Nanobody variants against a Gilliamella EthD domain-containing protein

A histidine on a helical surface, with an aspartate, an arginine and an asparagine close by, marks the site where this nanobody is modelled on its target, an EthD domain-containing protein from Gilliamella. All structures and binding effects described here are computed, and none has been measured.

Target sequence: MIKLITLVKRKKTLSYQEFEDYWRNHHATLVNSQKEALGIYRYVQSVPLQDKKPGNAMRNSRGAPFFDYDGMAEIWWQSKEKMLNIRTSPEAKKAIQLLLDDENQFVDHSQSLIWYVTERTII

Starting nanobody: DVQLVESGGGLVQPGGSLRLSCAASGFTFGSYAMGWFRQAPGKEREFIGTINKSGSKAWYAVSEKGRFTISRDNSKNTLYLQMNSLRPEDTAVYYCARITNTPGAELQWYWGQGTLVTVSS

In silico complex, binder last:
């Protein structure tokens, strides 16, 4: 399994609610419609817990810095080969452009963090 | 059982208008966001847009040129697609879809059977 992690920061012009409605309702639908073209195995959107007290306690006890990302997206591929192949077909190239164009409506990429990982299951 | 039944398709001339309906049953319609898709012959299914559960906001694919309007009437459990200035390239089977957006639940899509729109002179 290869996973792409994105910590998402919304465009300054959007309230959190406007961002979350767009992301949940519209962008998620677009990603799902493109999953075969991109070979996506799993896609998950994570949103901040509304109750901030547990997270504040965790950060305070560790001296961790404040942050204000708006959500986290996770995309899995079954293998590195499948992940690398997302740029090899006309269908995949079109799907990548559709997603990027849509992200440009609500994501501030310059404030977002993106990286690939492999997973080590402990529990 | 979740059921989505599209209707209102048919033959229409270029430049014409058509209103598609999607009748929903088997779930609380007003609790779900909804979407429209279409599939032209020999093409992949194309995303048109979505509408939130209340119907207060709709969003359209970036490629959409403003000829289509999504609406809903939660009292009638019905989703609509108003199509104006129709062109031959709009010929497709049109599908409605229910979007599952419950926190903590896996996203699932339920599809209707589709309704055929043919734009031809």

Numbering runs sequentially along each chain, without an antibody scheme. At the start, the nanobody's Phe47, Thr50, Trp59 and Tyr60 surround that histidine, target His26, while CDR3 reaches target Arg24, Ala28, Thr29 and Asn32. Each trial is made from and compared with the template, the best design so far.

Trial 1 makes Trp109→Gln in CDR3, replacing a ring that lies against target Ala28, Thr29 and Asn32. The mutation is predicted to be neutral, and the template stays. Glutamine only grazes Thr29 and Asn32, which suggests that the ring's packing brings little net benefit.

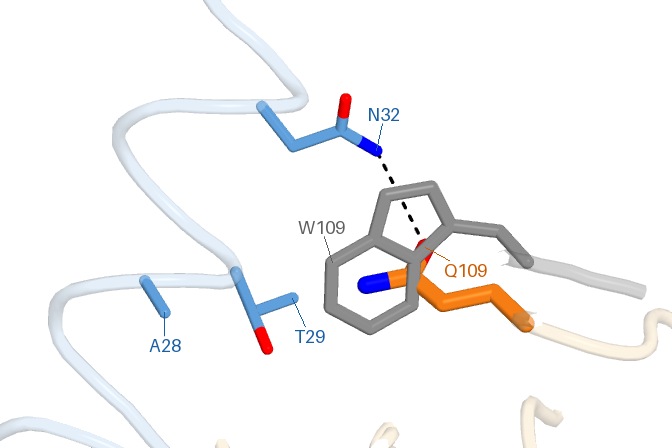
Trp109→Gln beside target Ala28, Thr29 and Asn32, with the old side chain gray, the new one orange and target residues blue. The close-ups each come from a single predicted structure, whose polar contacts are dashed; the text counts only contacts that most of the models share.

Trial 2 combines Ala33→Thr + Asn52→Tyr + Ile99→Leu, one in each CDR. Ala33 contacts target Asn25, Asn52 brushes it, and Ile99 meets target Thr29. Predicted binding is essentially unchanged, and none is kept. In a shifted pose, Thr33 and Tyr52 reach target Asp21 and Leu99 meets Asn25. Binder Thr100 gains hydrogen bonds while Thr50 loses packing, so gains and losses may cancel.

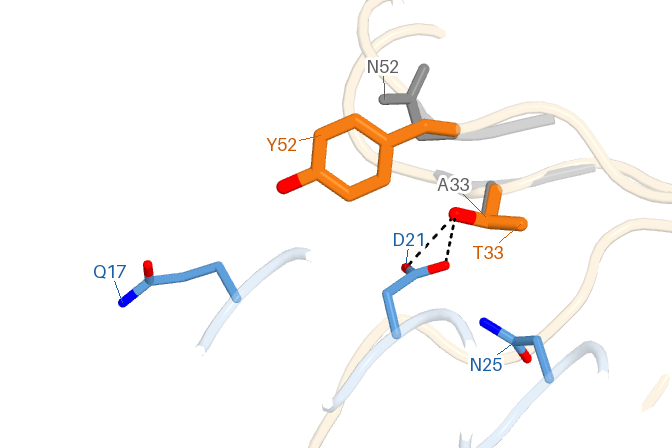
Asn52→Tyr and Ala33→Thr near target Gln17, Asp21 and Asn25, with the old binder laid onto the new pose.

Trial 3 pairs Ala33→Tyr + Thr50→Ser. Ala33 touches target Asn25, while Thr50 in CDR2 rests against target Asn25, His26 and Thr29 and hydrogen-bonds to the histidine. Predicted affinity increases, and this becomes the template. The pose shifts, Tyr33 spans target Asp21 and Asn25, Ser50 retains only the hydrogen bond, and binder Asn101 gains one to the backbone of target Arg24. A smaller residue at 50 may let the ring settle in, though neither mutation is tested alone here.

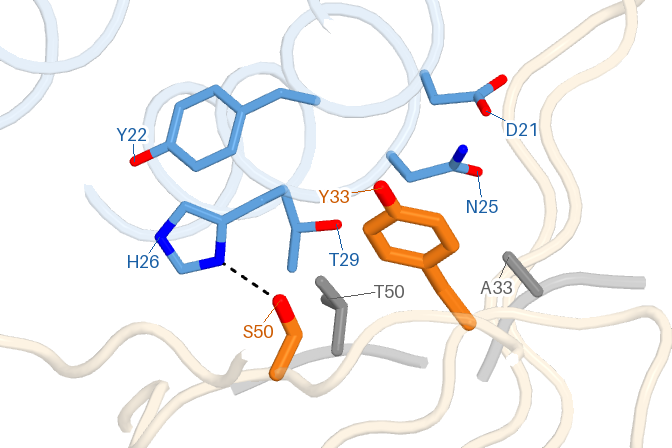
Thr50→Ser and Ala33→Tyr with target Asp21, Tyr22, Asn25, His26 and Thr29.

Trial 4 tests Asn101→Asp in CDR3, where the asparagine lies against target Arg24 and hydrogen-bonds through both backbone and side chain. Predicted binding is greatly reduced, so Asn101 stays. The variant cannot be placed reliably on the target. Aspartate might seem suited to an arginine, but it cannot donate a side-chain hydrogen bond to a backbone carbonyl, which may be the amide's role.

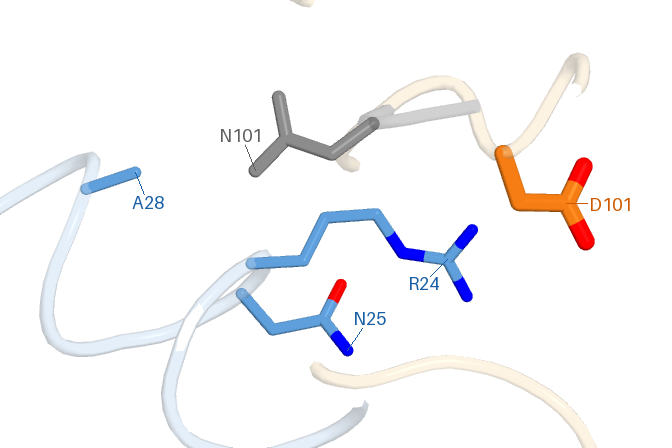
Asn101→Asp with target Arg24, Asn25 and Ala28.

Trial 5 makes Tyr33→Trp, enlarging the CDR1 ring that touches target Asp21 and Asn25. The change is predicted to be strongly beneficial and enters the template. Trp33 hydrogen-bonds to Asp21 and contacts target Tyr22 and His26 as well as both earlier partners. The indole probably fills this patch more completely while offering its NH to the carboxylate.

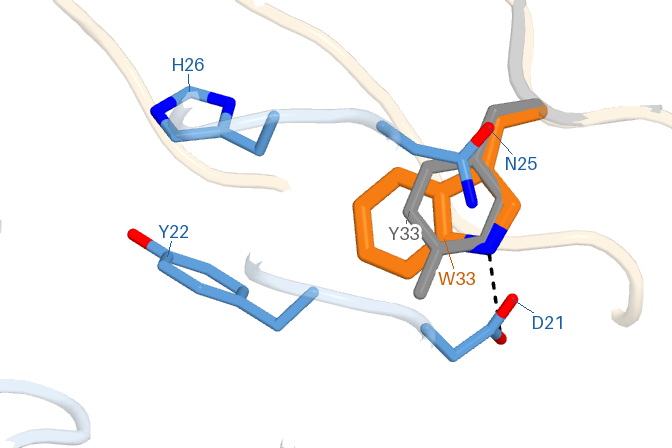
Tyr33→Trp with target Asp21, Tyr22, Asn25 and His26.

Trial 6 introduces Trp33→Arg + Ile99→Leu + Asn101→Leu. Trp33 covers the patch just described, Ile99 now touches target Asn25, and Asn101 meets target Arg24. Predicted affinity decreases sharply, and the template stands. No dependable pose emerges. Losing the indole and the amide plausibly outweighs any attraction between the new arginine and target Asp21, but the effects cannot be separated.

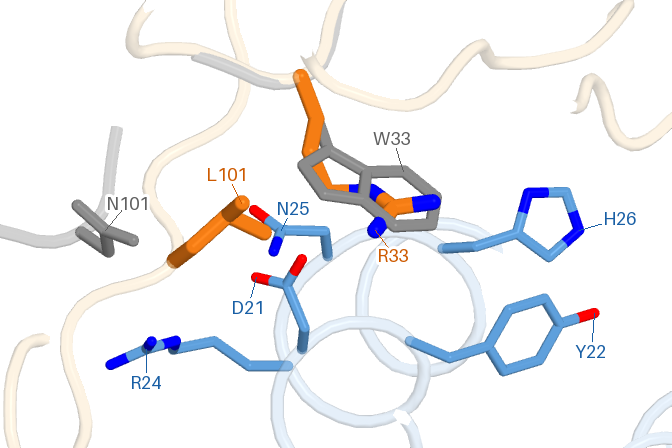
Trp33→Arg and Asn101→Leu laid onto the earlier pose, with target Asp21, Tyr22, Arg24, Asn25 and His26.

In trial 7, Trp33→His + Leu107→Gln replaces the indole at target Asp21 and a CDR3 leucine resting on target Ala28. The pair is predicted to be strongly deleterious and is dropped. The binding geometry is again uncertain. Both replacements are more polar, and histidine is smaller than tryptophan, so lost nonpolar burial is a possible cause.

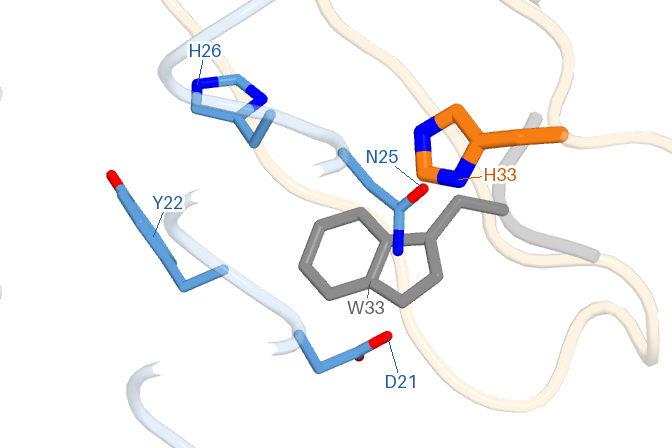
Trp33→His with target Asp21, Tyr22, Asn25 and His26.

Trial 8 changes only the leucine on target Ala28, with Leu107→Tyr. Predicted binding is reduced, and leucine remains. Tyrosine keeps that contact, adds target Asn32 and hydrogen-bonds to the side chain and backbone of target Thr29. These added contacts do not explain the decline, though burying a hydroxyl may cost more than it returns.

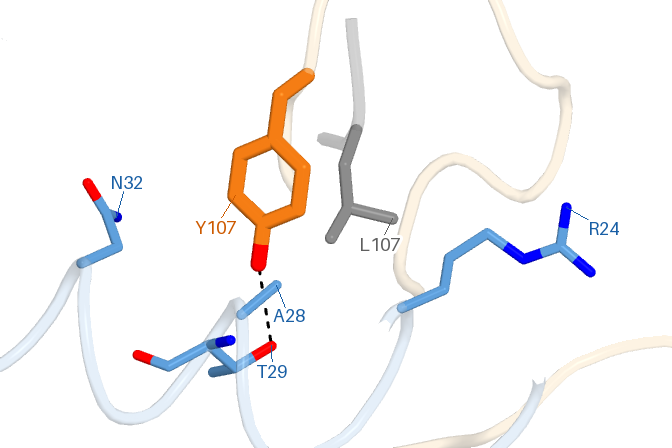
Leu107→Tyr with target Arg24, Ala28, Thr29 and Asn32.

Trial 9 applies Trp33→Phe + Asn101→Tyr to the residues facing the target's Asp21 patch and Arg24, respectively. Predicted affinity decreases greatly, so neither is retained. Tyr101 still touches Arg24, but Phe33 loses the Asp21 hydrogen bond and no longer reaches target Tyr22 or His26. This resembles the footprint of Tyr33 and fits a preference for indole, although position 101 may contribute.

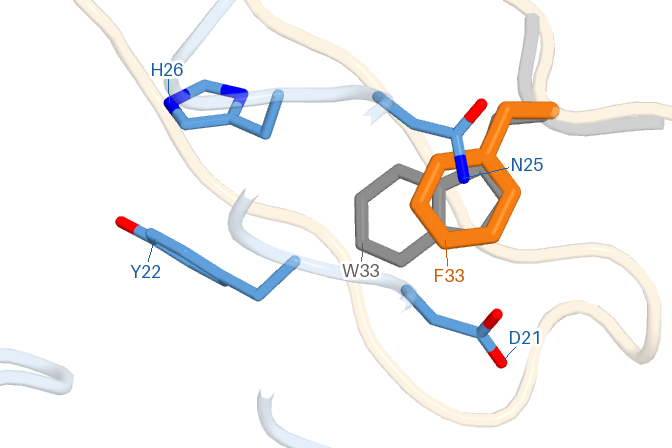
Trp33→Phe with target Asp21, Tyr22, Asn25 and His26.

Trial 10 combines Lys53→Ala + Gln108→His + Trp109→Leu. Lys53 in CDR2 grazes target Asp21, Gln108 in CDR3 has no stable partner on the target, and Trp109 contacts target Thr29 and Asn32, hydrogen-bonding to the former. Predicted binding is greatly improved, and all three join the template. Ala53 and His108 make no lasting contact, and Leu109 only skims the surface. However, binder Phe47, Ile99 and Leu107 gain packing against target Ser33, Thr29 and Asn32, respectively. Less bulk may allow closer seating, and removing a lysine earlier modelled near target Arg24 may ease repulsion, but no single mutation can be credited.

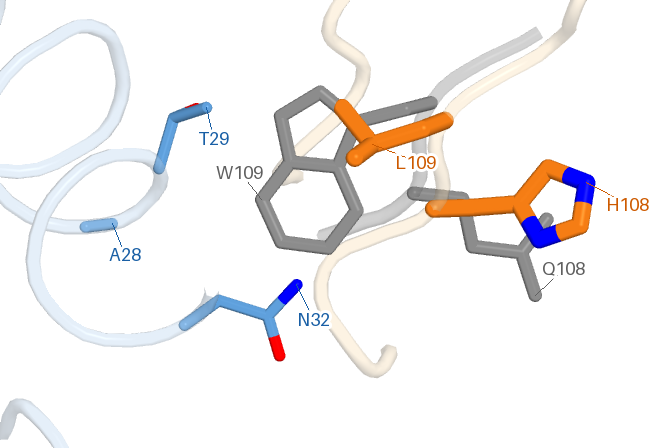
Trp109→Leu and Gln108→His with target Ala28, Thr29 and Asn32.

Trial 11 makes Ser50→Asp + Ile99→Val + Asn101→Asp. Ser50 hydrogen-bonds to target His26, Ile99 bridges target Asn25 and Thr29, and Asn101 hydrogen-bonds to target Arg24. The set is predicted to be deleterious and is not carried forward. Asp50 keeps the histidine bond, but Val99 loses Thr29 and Asp101 scarcely reaches Arg24. The weakened CDR3 contacts are a likely cause.

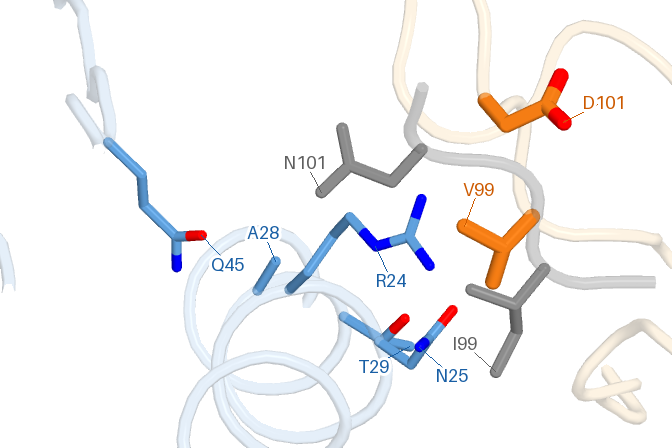
Ile99→Val and Asn101→Asp with target Arg24, Asn25, Ala28, Thr29 and Gln45.

Trial 12 places Pro103→Glu at a CDR3 position with no persistent target contact. Predicted affinity stays about level, and the template keeps proline. Glutamate just brushes target Val47, suggesting that this position is peripheral.

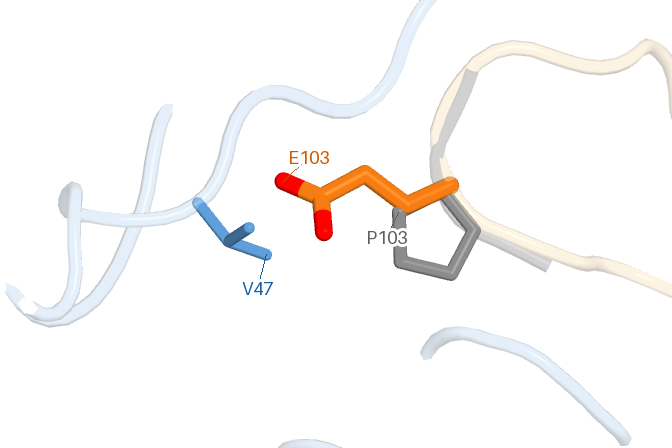
Pro103→Glu with target Val47.

Trial 13 tests Leu109→Tyr, where leucine lightly touches target Thr29 and Asn32. Predicted affinity decreases, leaving Leu109 in place. Tyrosine hydrogen-bonds to both residues and binder Leu107 regains target Ala28, but binder Ile99 loses Thr29. A ring at 109 may compete with its neighbours' packing, consistent with how little the original tryptophan seems to add.

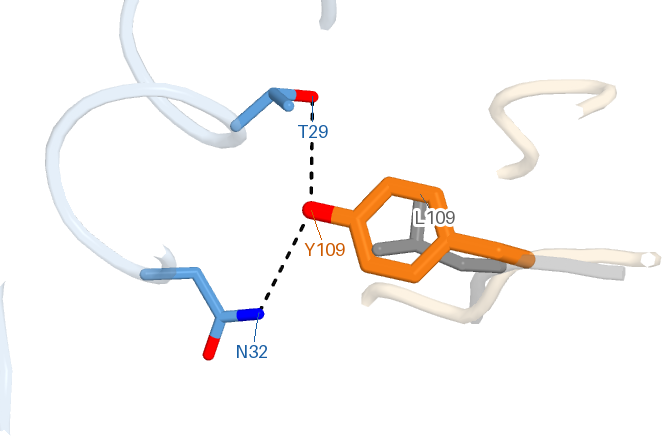
Leu109→Tyr with target Thr29 and Asn32.

In trial 14, Trp59→Pro replaces a CDR2 side chain lying against target Tyr22 and His26. The mutation is predicted to be neutral, and Trp59 stays. Proline touches the same pair, and binder Lys57 gains contact with Tyr22, perhaps compensating for the smaller ring.

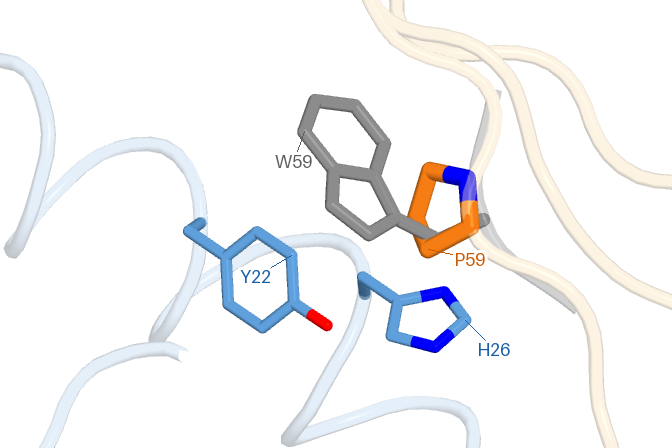
Trp59→Pro with target Tyr22 and His26.

Trial 15 pairs Ser50→Thr + Ile99→Val, altering the hydrogen-bond partner of target His26 and the bridge across target Asn25 and Thr29. Predicted binding is reduced, and the template holds. Thr50 keeps its bond, but Val99 loses Thr29 and binder Trp33 loses its hydrogen bond to target Asp21. Valine may be too short, and threonine's extra methyl may disturb the indole.

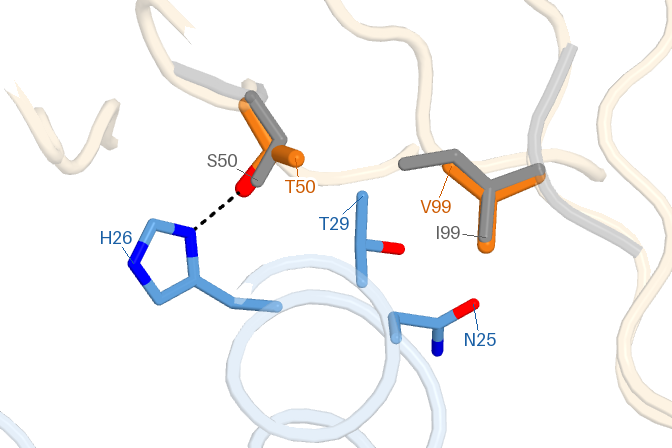
Ile99→Val and Ser50→Thr with target Asn25, His26 and Thr29.

The best design overall is that of trial 10, with predicted binding greatly improved over the start and a confidently modelled interface. It carries Ala33→Trp + Thr50→Ser + Lys53→Ala + Gln108→His + Trp109→Leu.

Final nanobody: DVQLVESGGGLVQPGGSLRLSCAASGFTFGSYWMGWFRQAPGKEREFIGSINASGSKAWYAVSEKGRFTISRDNSKNTLYLQMNSLRPEDTAVYYCARITNTPGAELHLYWGQGTLVTVSS

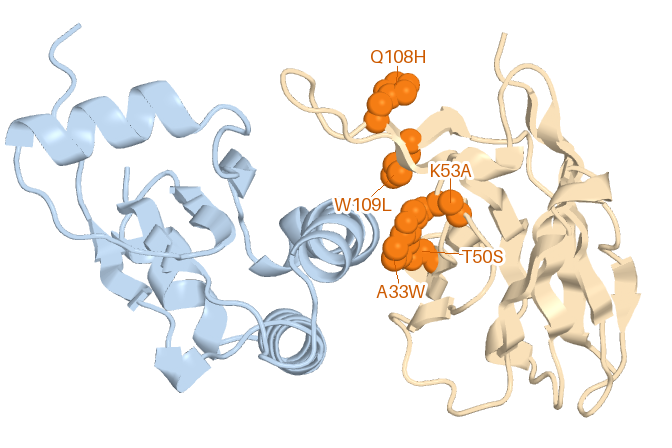
The whole final complex, with the target pale blue, the binder pale orange and side chains that differ from the start as orange spheres.

The predictions favor tryptophan at binder position 33, hydrogen-bonded to target Asp21 and covering target Tyr22, Asn25 and His26, together with asparagine's neutral amide at 101 against target Arg24. Single mutations support both. Combined mutations suggest a small hydrogen-bonding residue at 50 for His26 and isoleucine at 99 to reach target Thr29. Framework Phe37 and Phe47 add packing around Thr29 but are untested, while binder positions 59 and 103 each tolerate the one replacement tried.

At the edge near target Asn32, the predictions favor leucine over tyrosine at both 107 and 109, and possibly an uncharged residue at 53 near target Asp21 and Arg24. They argue against smaller rings at 33, aspartate at 101, and aromatic bulk at 107 or 109, even when it brings extra hydrogen bonds.